Interviewer: We start with a nanobody against the guanine nucleotide exchange domain of translation elongation factor EF1B, beta/delta subunit.

The target: MFGSDDEDDDEAARVREERLAEYRKKKEAKPKVVAKSVVTLDVKPWDDETDMAALEKEVRGIEKDGLVWGASKLVTVGFGIKKLQINLVVEDDKISLDELQEQIQEFEDYVQSTDVAAMQKL

The starting design: EVQLLESGGGEVQPGGSLRLSCAASGFTQPIDFSSWYRQAPGKQREWVSVISSGGGTAYAESVKGRFTISRDNAKNTLYLQMSSLRAEDTAVYYCTSITFDGGDDVRAKFYWGQGTLVTVKP

Computed backbone of the complex, before any changes:
């Protein structure tokens, strides 16, 4: 089945790959448009006894290229529990919010869950 | 009424320096982030720099090492110190501010100035 006919198929594949490489090269030469977003995260503790100042310190301790932390506020969610509501500016192509949320959730002693409360393009 | 008023634009030779200012007034909530954007004729608006209320900063790659964003909280004024200016820095520069409402009604509010023109002439 894969005999001498493969040479013509190989040439067509090489031409397609060469054209794709040329396209990528032209795309790389163009200035990039860098998109930014402002994001509000809700970070919920396990209970009303969680040290929210320590929780916030851990969250703000995450440092990433393309991330700038903003203001925060403790917001009552019921039964004496308060969530951390914190703003950040992210560079969309450097920061994955899903990965950031997973990293925050690794503070298992403090953090029960996280949610994106708001997201707006800059 | 909330106002952002840019100033400091003008004509400058390549390699020159300018300092842009943005006076903020009428805000009833603390400013969370302040930013500079620019738009050259026939091009899309691009983000230049951001500073958070806590002093964190980020810059577009095209201006890193040449531009410095800062705030004077006592004067409620945002600055952009531009150095080593190039022809491609020619644009209308816009000041922006983002306030953080927080609580149950989470909304980021965006405010924009009218812009100040920077022209870098050979």
């Amino acid at each position: 089945m894969f005999g001498s006919d493969d040479e013509d198929d190989d040439e067509a594949a090489r031409v397609r790959e060469e054209r794709l490489a040329e396209y990528r090269k032209k795309k790389e030469a163009k200035p990039k448009v860098v998109a930014k977003s402002v994001v509000t995260l809700d970070v919920k503790p396990w209970d009303d006894e969680t040290d929210m100042a320590a929780l916030e310190k851990e969250v703000r301790g995450i440092e990433k290229d393309g991330l700038v932390w903003g203001a925060s506020k403790l917001v009552t969610v019921g039964f004496g529990i308060k969530k951390l509501q914190i703003n950040l500016v992210v560079e969309d192509d450097k920061i994955s919010l899903d990965e950031l949320q997973e990293q925050i959730q690794e503070f298992e002693d403090y953090v029960q869950s996280t949610d994106v409360a708001a997201m707006q393009k800059l | 009424e909330v106002q952002l008023l840019e100033s400091g634009g003008g004509e400058v030779q390549p390699g020159g320096s300018l300092r842009l200012s943005c006076a903020a007034s009428g805000f009833t909530q603390p400013i969370d982030f302040s930013s500079w954007y620019r738009q050259a004729p026939g091009k899309q608006r691009e983000w230049v720099s951001v500073i958070s209320s806590g002093g964190g900063t980020a810059y577009a790659e095209s201006v890193k090492g040449r531009f410095t964003i800062s705030r004077d909280n006592a004067k409620n004024t945002l600055y952009l110190q531009m150095s080593s200016l190039r022809a491609e820095d020619t644009a209308v520069y816009y000041c922006t501010s983002i306030t953080f409402d927080g609580g149950d009604d989470v909304r980021a509010k965006f405010y924009w100035g009218q812009g100040t023109l920077v022209t870098v002439k050979p």

How does it sit?

Designer: A prediction model supplies the structures and all effects on binding, so they are informed guesses rather than measurements. Numbering is sequential along each chain.

The binder lies mainly against the target's strands. In CDR1, D32 hydrogen-bonds to target A71 and N87, while F33 rests against target V68, W69, G70, N87, L88 and V89. In CDR2, S52 bonds to the backbone of target W69. CDR3 spreads F100, V106 and F110 across the strands, and framework W47 meets target K36.

Interviewer: Take that as the template and evaluate binder S52Y: is it predicted to be better, worse or equivalent?

Designer: Far worse. Serine bonds to the target's W69 backbone, whereas with tyrosine the model finds no reliable placement for the binder. The ring probably cannot fit where a small hydroxyl approaches so closely.

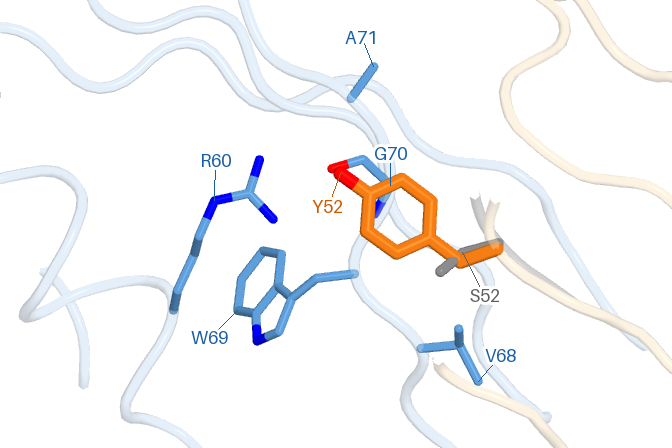
S52Y laid onto the earlier design's pose, with the old side chain gray, the new one orange and target residues, including V68, W69 and G70, blue. Only one of the repeated predictions is pictured each time, with dashes for its possible hydrogen bonds; the discussion ignores those that don't recur across predictions.

Interviewer: Is predicted binding worse or better with F100V in CDR3?

Designer: Better, and this variant becomes the template. Phenylalanine touches target T40, Q85 and N87; valine keeps only N87, and binder A108 loses its backbone hydrogen bond to target Q120. These losses don't explain the gain, though a compact, branched side chain may suit the loop better.

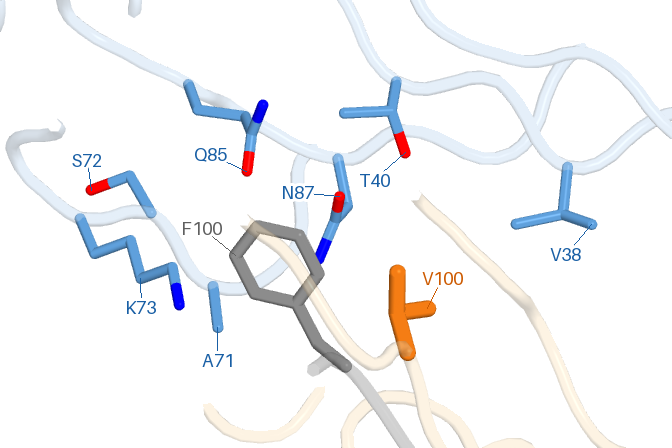
F100V beside target T40, Q85 and N87.

Interviewer: Is the G102Y variant expected to bind more tightly than the template?

Designer: No, about as tightly, so glycine stays. It only grazes target K73 and Q85, while tyrosine lies against both, plus S72 and N87, and hydrogen-bonds to N87. Binder D32 also gains packing with target N87, and binder V106 with target A117. There seems to be room for a ring here, but the extra contacts bring no clear benefit.

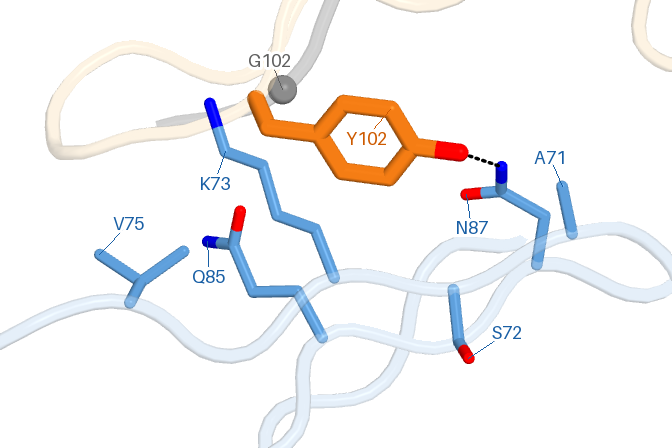
G102Y with target S72, K73, Q85 and N87.

Interviewer: Should D32Y be considered a predicted downgrade?

Designer: Yes, a large one. Aspartate fits against target G70 and A71, bonding to the A71 backbone and to N87. With tyrosine, no dependable binding arrangement emerges. A long aromatic side chain presumably cannot reproduce the short carboxylate's hydrogen bonds.

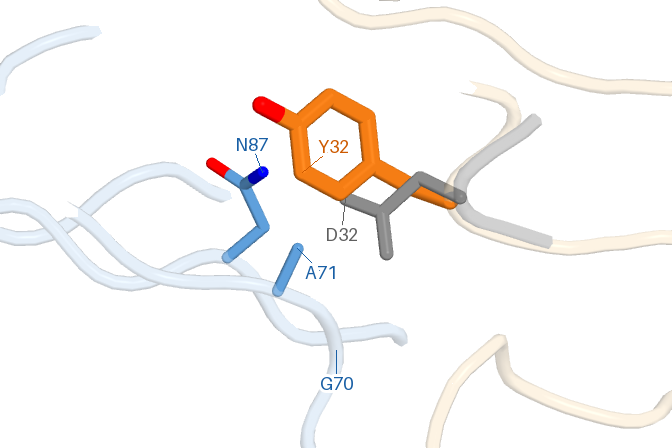
D32Y laid onto the earlier design's pose, near target G70, A71 and N87.

Interviewer: How does the model rate A108P: better binder, worse binder or equivalent?

Designer: A much worse binder. Alanine lightly brushes target V38 and Q120. Proline settles against V38, and binder Y37 gains contact with target L122, but binder G103 loses its backbone hydrogen bond to target Q85. Proline restricts the backbone and lacks an amide hydrogen, so it may distort CDR3.

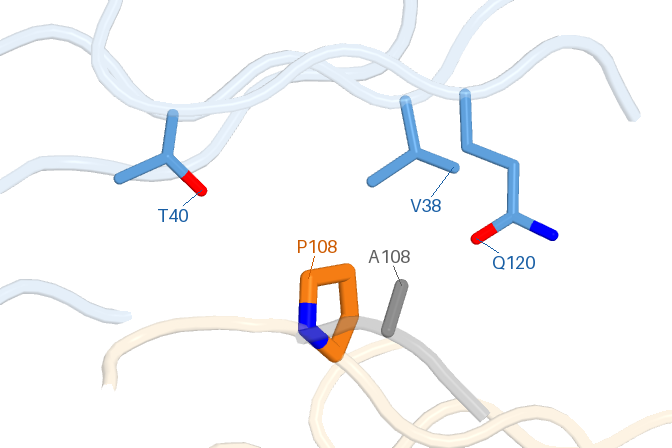
A108P near target V38, T40 and Q120.

Interviewer: Is modelled binding worse or better with F33L?

Designer: Far worse. In the template, the ring spans target W69, G70, N87, L88 and V89; with leucine, the binder's position becomes uncertain. Leucine is hydrophobic too, which suggests that this patch needs the ring's broad, flat shape.

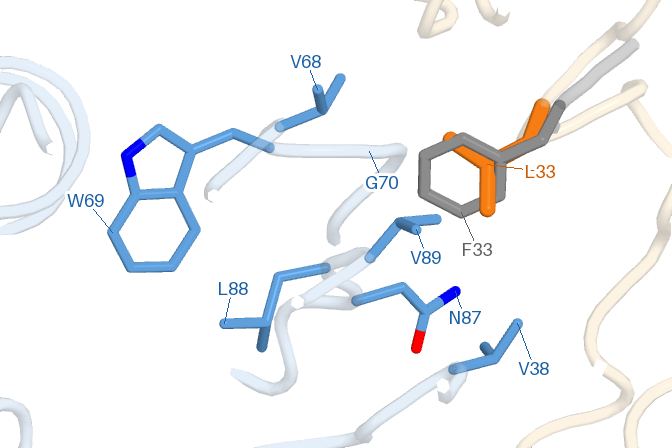
F33L with target W69, G70, N87, L88 and V89.

Interviewer: Does the G54R variant bind more tightly than the template in the prediction?

Designer: Yes, more tightly, and the template now carries F100V and G54R. Glycine at this CDR2 position has no consistent partner. Arginine reaches a target helix, forming a salt bridge with E56 and lying against R60, despite their shared positive charge. The charge pairing, the packing or simply replacing a flexible glycine could be responsible.

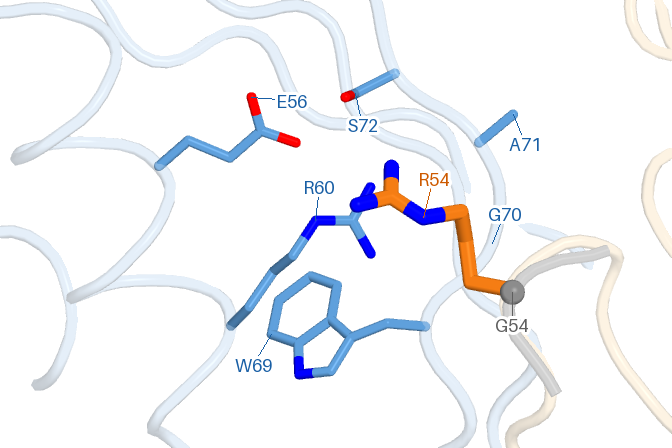
G54R beside target E56 and R60.

Interviewer: Would you expect I98F to be a downgrade from that template?

Designer: Yes, a severe one. Isoleucine in CDR3 contacts target L122, while phenylalanine meets target V38 instead, and the salt bridge from binder R54 to target E56 disappears. A change in another loop suggests that the bulkier side chain shifts how the binder sits.

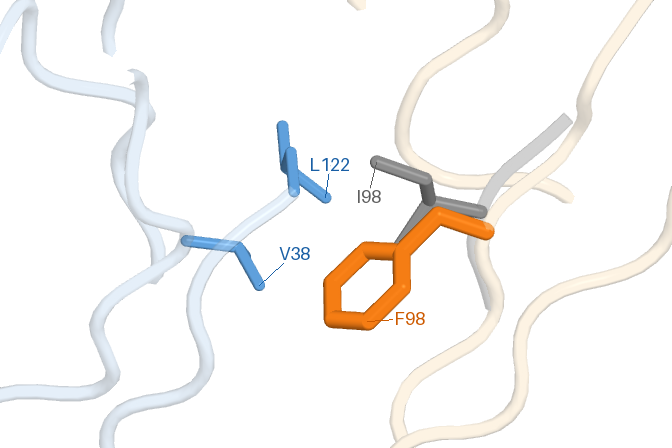
I98F with target V38 and L122.

Interviewer: Evaluate F33W: better, worse or equivalent in the model?

Designer: Far worse. Phenylalanine now touches target V38, V68, W69, G70, N87, L88 and V89, but tryptophan leaves the model without a convincing complex. Being aromatic is apparently not enough, and the double ring may be too large.

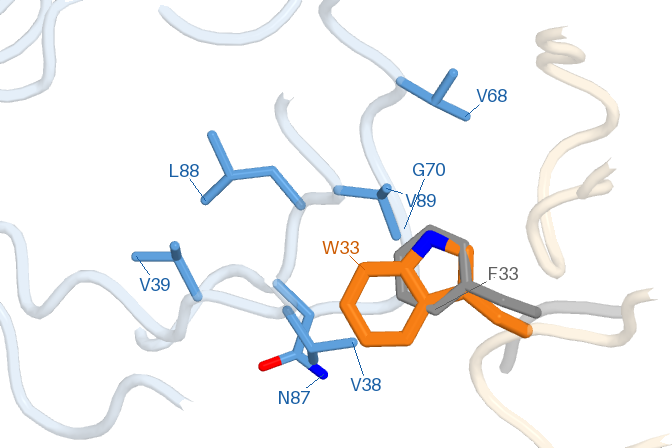
F33W among target V38, V68, G70, N87 and V89.

Interviewer: Is computed binding worse or better with F33M?

Designer: Much worse, so phenylalanine stays. Of the ring's partners, methionine retains only target L88 and V89. Taken with leucine and tryptophan, this flexible chain points to a site that selects for shape as well as hydrophobicity.

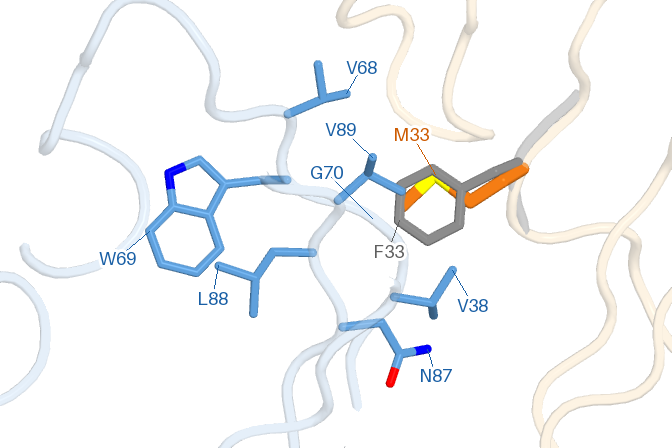
F33M with target W69, G70, L88 and V89.

Interviewer: With R54 in the template, is G102Y predicted to bind more tightly?

Designer: No, about as tightly, and it is not carried forward. Where glycine skims target K73 and Q85, tyrosine contacts both, plus S72, and bonds to N87. Binder V106 gains target A117, while binder F33 loses target V68. The ring again seems merely tolerated.

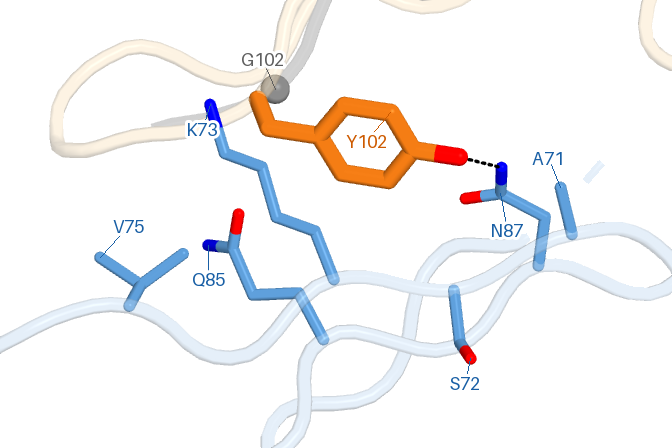
G102Y near target S72, K73, Q85 and N87.

Interviewer: Should T57S count as a downgrade in the predictions?

Designer: No, essentially a lateral move, and threonine stays. Both side chains make only glancing contact with target V68, so the methyl group removed from this CDR2 residue probably does little at the interface.

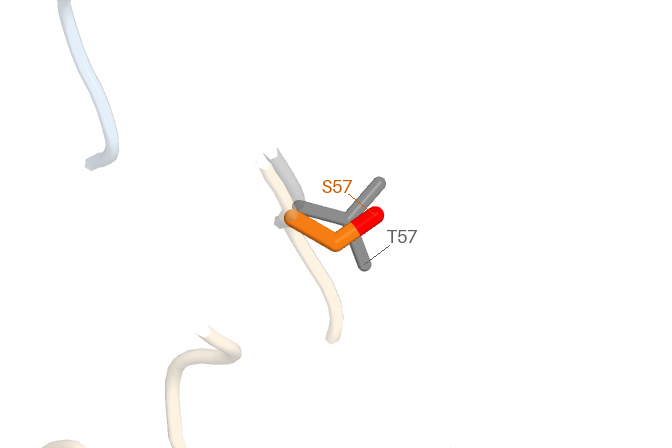
T57S, with no target residue close enough to be drawn.

Interviewer: Evaluate V100I: is the expected binding better, worse or equivalent?

Designer: Equivalent, so valine remains. Both rest on target N87, although binder F33 loses contact with target V68 in the variant. Valine and isoleucine both branch next to the backbone, a shape that may fit here better than the original ring.

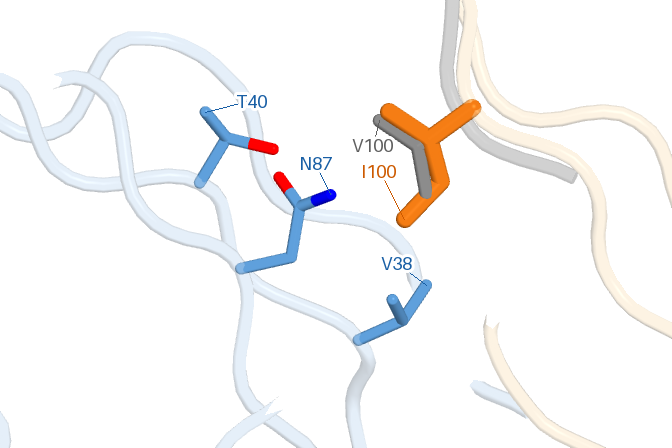
V100I beside target V38, T40 and N87.

Interviewer: Is binding predicted to be worse or better with F110V?

Designer: Better, and the replacement joins the template. Phenylalanine lies against target V38, Q120 and L122, whereas valine scarcely reaches the latter two. The contacts don't account for the improvement; perhaps less bulk lets CDR3 settle more comfortably.

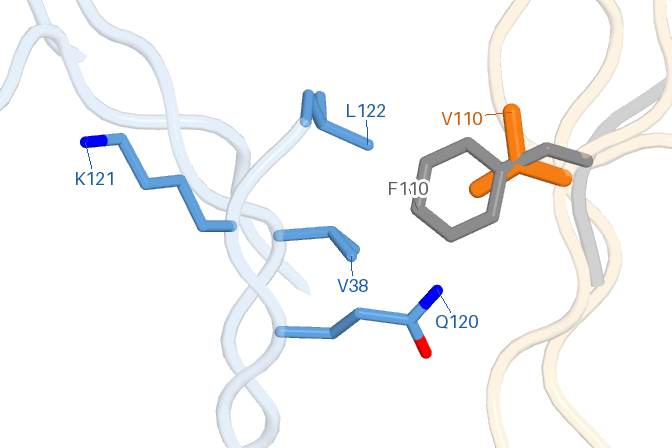
F110V with target V38, Q120 and L122.

Interviewer: Does the model have R54Q binding more tightly than this template?

Designer: No, about as tightly, and arginine stays. Glutamine gives up the salt bridge to target E56 but also removes the like-charge pairing with R60. It keeps contact with target R60 and G70 and adds A71. These changes may offset each other, so the salt bridge looks dispensable.

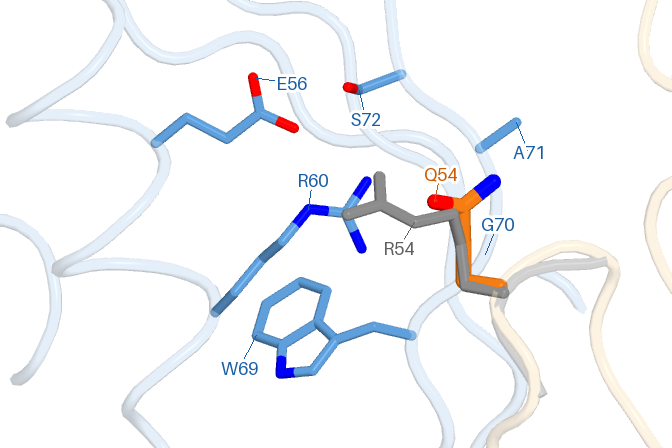
R54Q near target E56, R60, G70 and A71.

Interviewer: Is R54T a predicted downgrade?

Designer: No, another sideways step, leaving the template unchanged. Threonine trades arginine's contacts with target E56, R60 and G70 for a hydrogen bond to the W69 backbone. Since quite different polar residues serve equally, the earlier gain may come from having a side chain that engages the target, or from a less flexible loop.

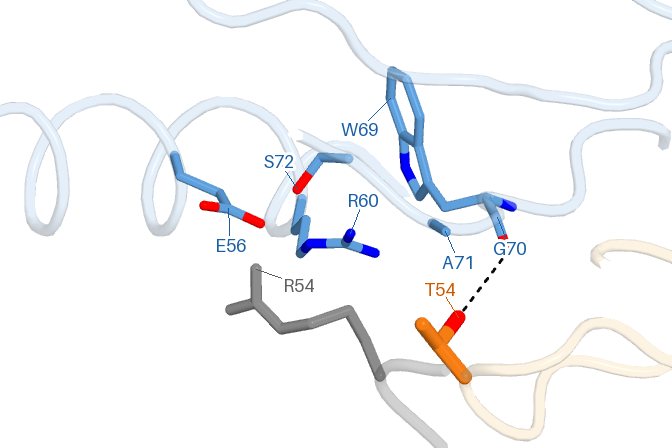
R54T with target E56, R60, W69 and G70.

Interviewer: Evaluate V110L: better, worse or equivalent as modelled?

Designer: Equivalent, so valine is kept. Leucine turns valine's faint touch on target L122 into proper packing, without a clear benefit. Either aliphatic side chain seems to suit this position better than phenylalanine.

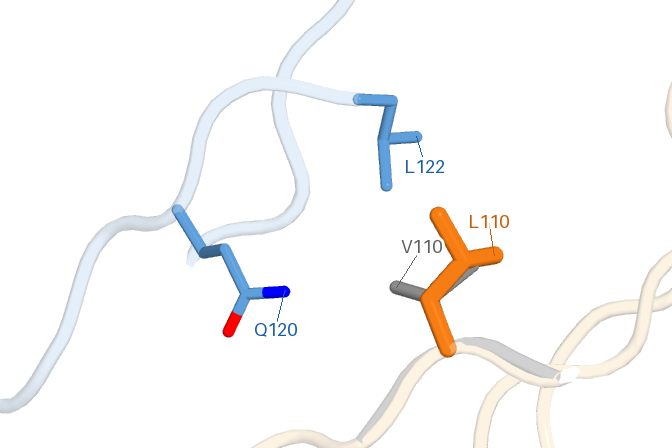
V110L beside target Q120 and L122.

Interviewer: Which design comes out best overall?

Designer: The one combining G54R, F100V and F110V: EVQLLESGGGEVQPGGSLRLSCAASGFTQPIDFSSWYRQAPGKQREWVSVISSRGGTAYAESVKGRFTISRDNAKNTLYLQMSSLRAEDTAVYYCTSITVDGGDDVRAKVYWGQGTLVTVKP

It is predicted to bind far better than the starting design, and its interface is modelled with confidence.

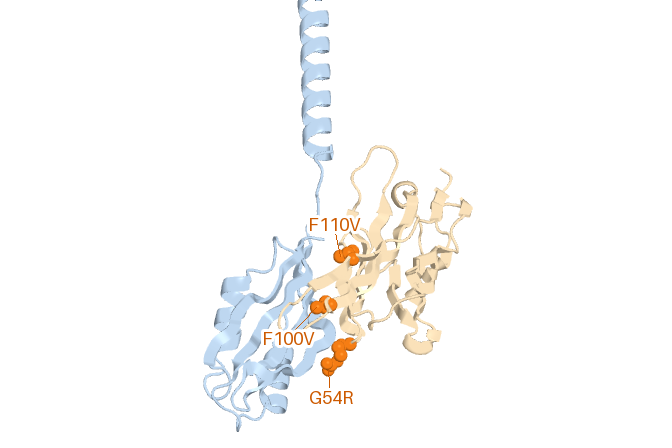
The whole final complex, with the target pale blue, the binder pale orange and the side chains of binder R54, V100 and V110 as orange spheres.

Interviewer: What does this target want from a binder?

Designer: The predictions favor a closely fitted core on the target's strands. That means phenylalanine at binder position 33, aspartate at 32 bonding to target A71 and N87, and a small serine at 52 bonding to the target's W69 backbone. In CDR3, they favor keeping I98 against target V38 and L122, with a loop shape that preserves G103's bond to target Q85. Binder V106 and W47 supply further packing.

Around that core, they prefer valine or isoleucine at binder position 100, valine or leucine at 110, and a polar side chain at 54, whether arginine, glutamine or threonine. They argue against tyrosine at 32 or 52, phenylalanine at 98, proline at 108, and even plausible hydrophobic substitutes for F33. Extra contact alone is a poor guide: tyrosine at 102 adds it without improving predicted binding, while the valines at 100 and 110 touch less of the target and do better.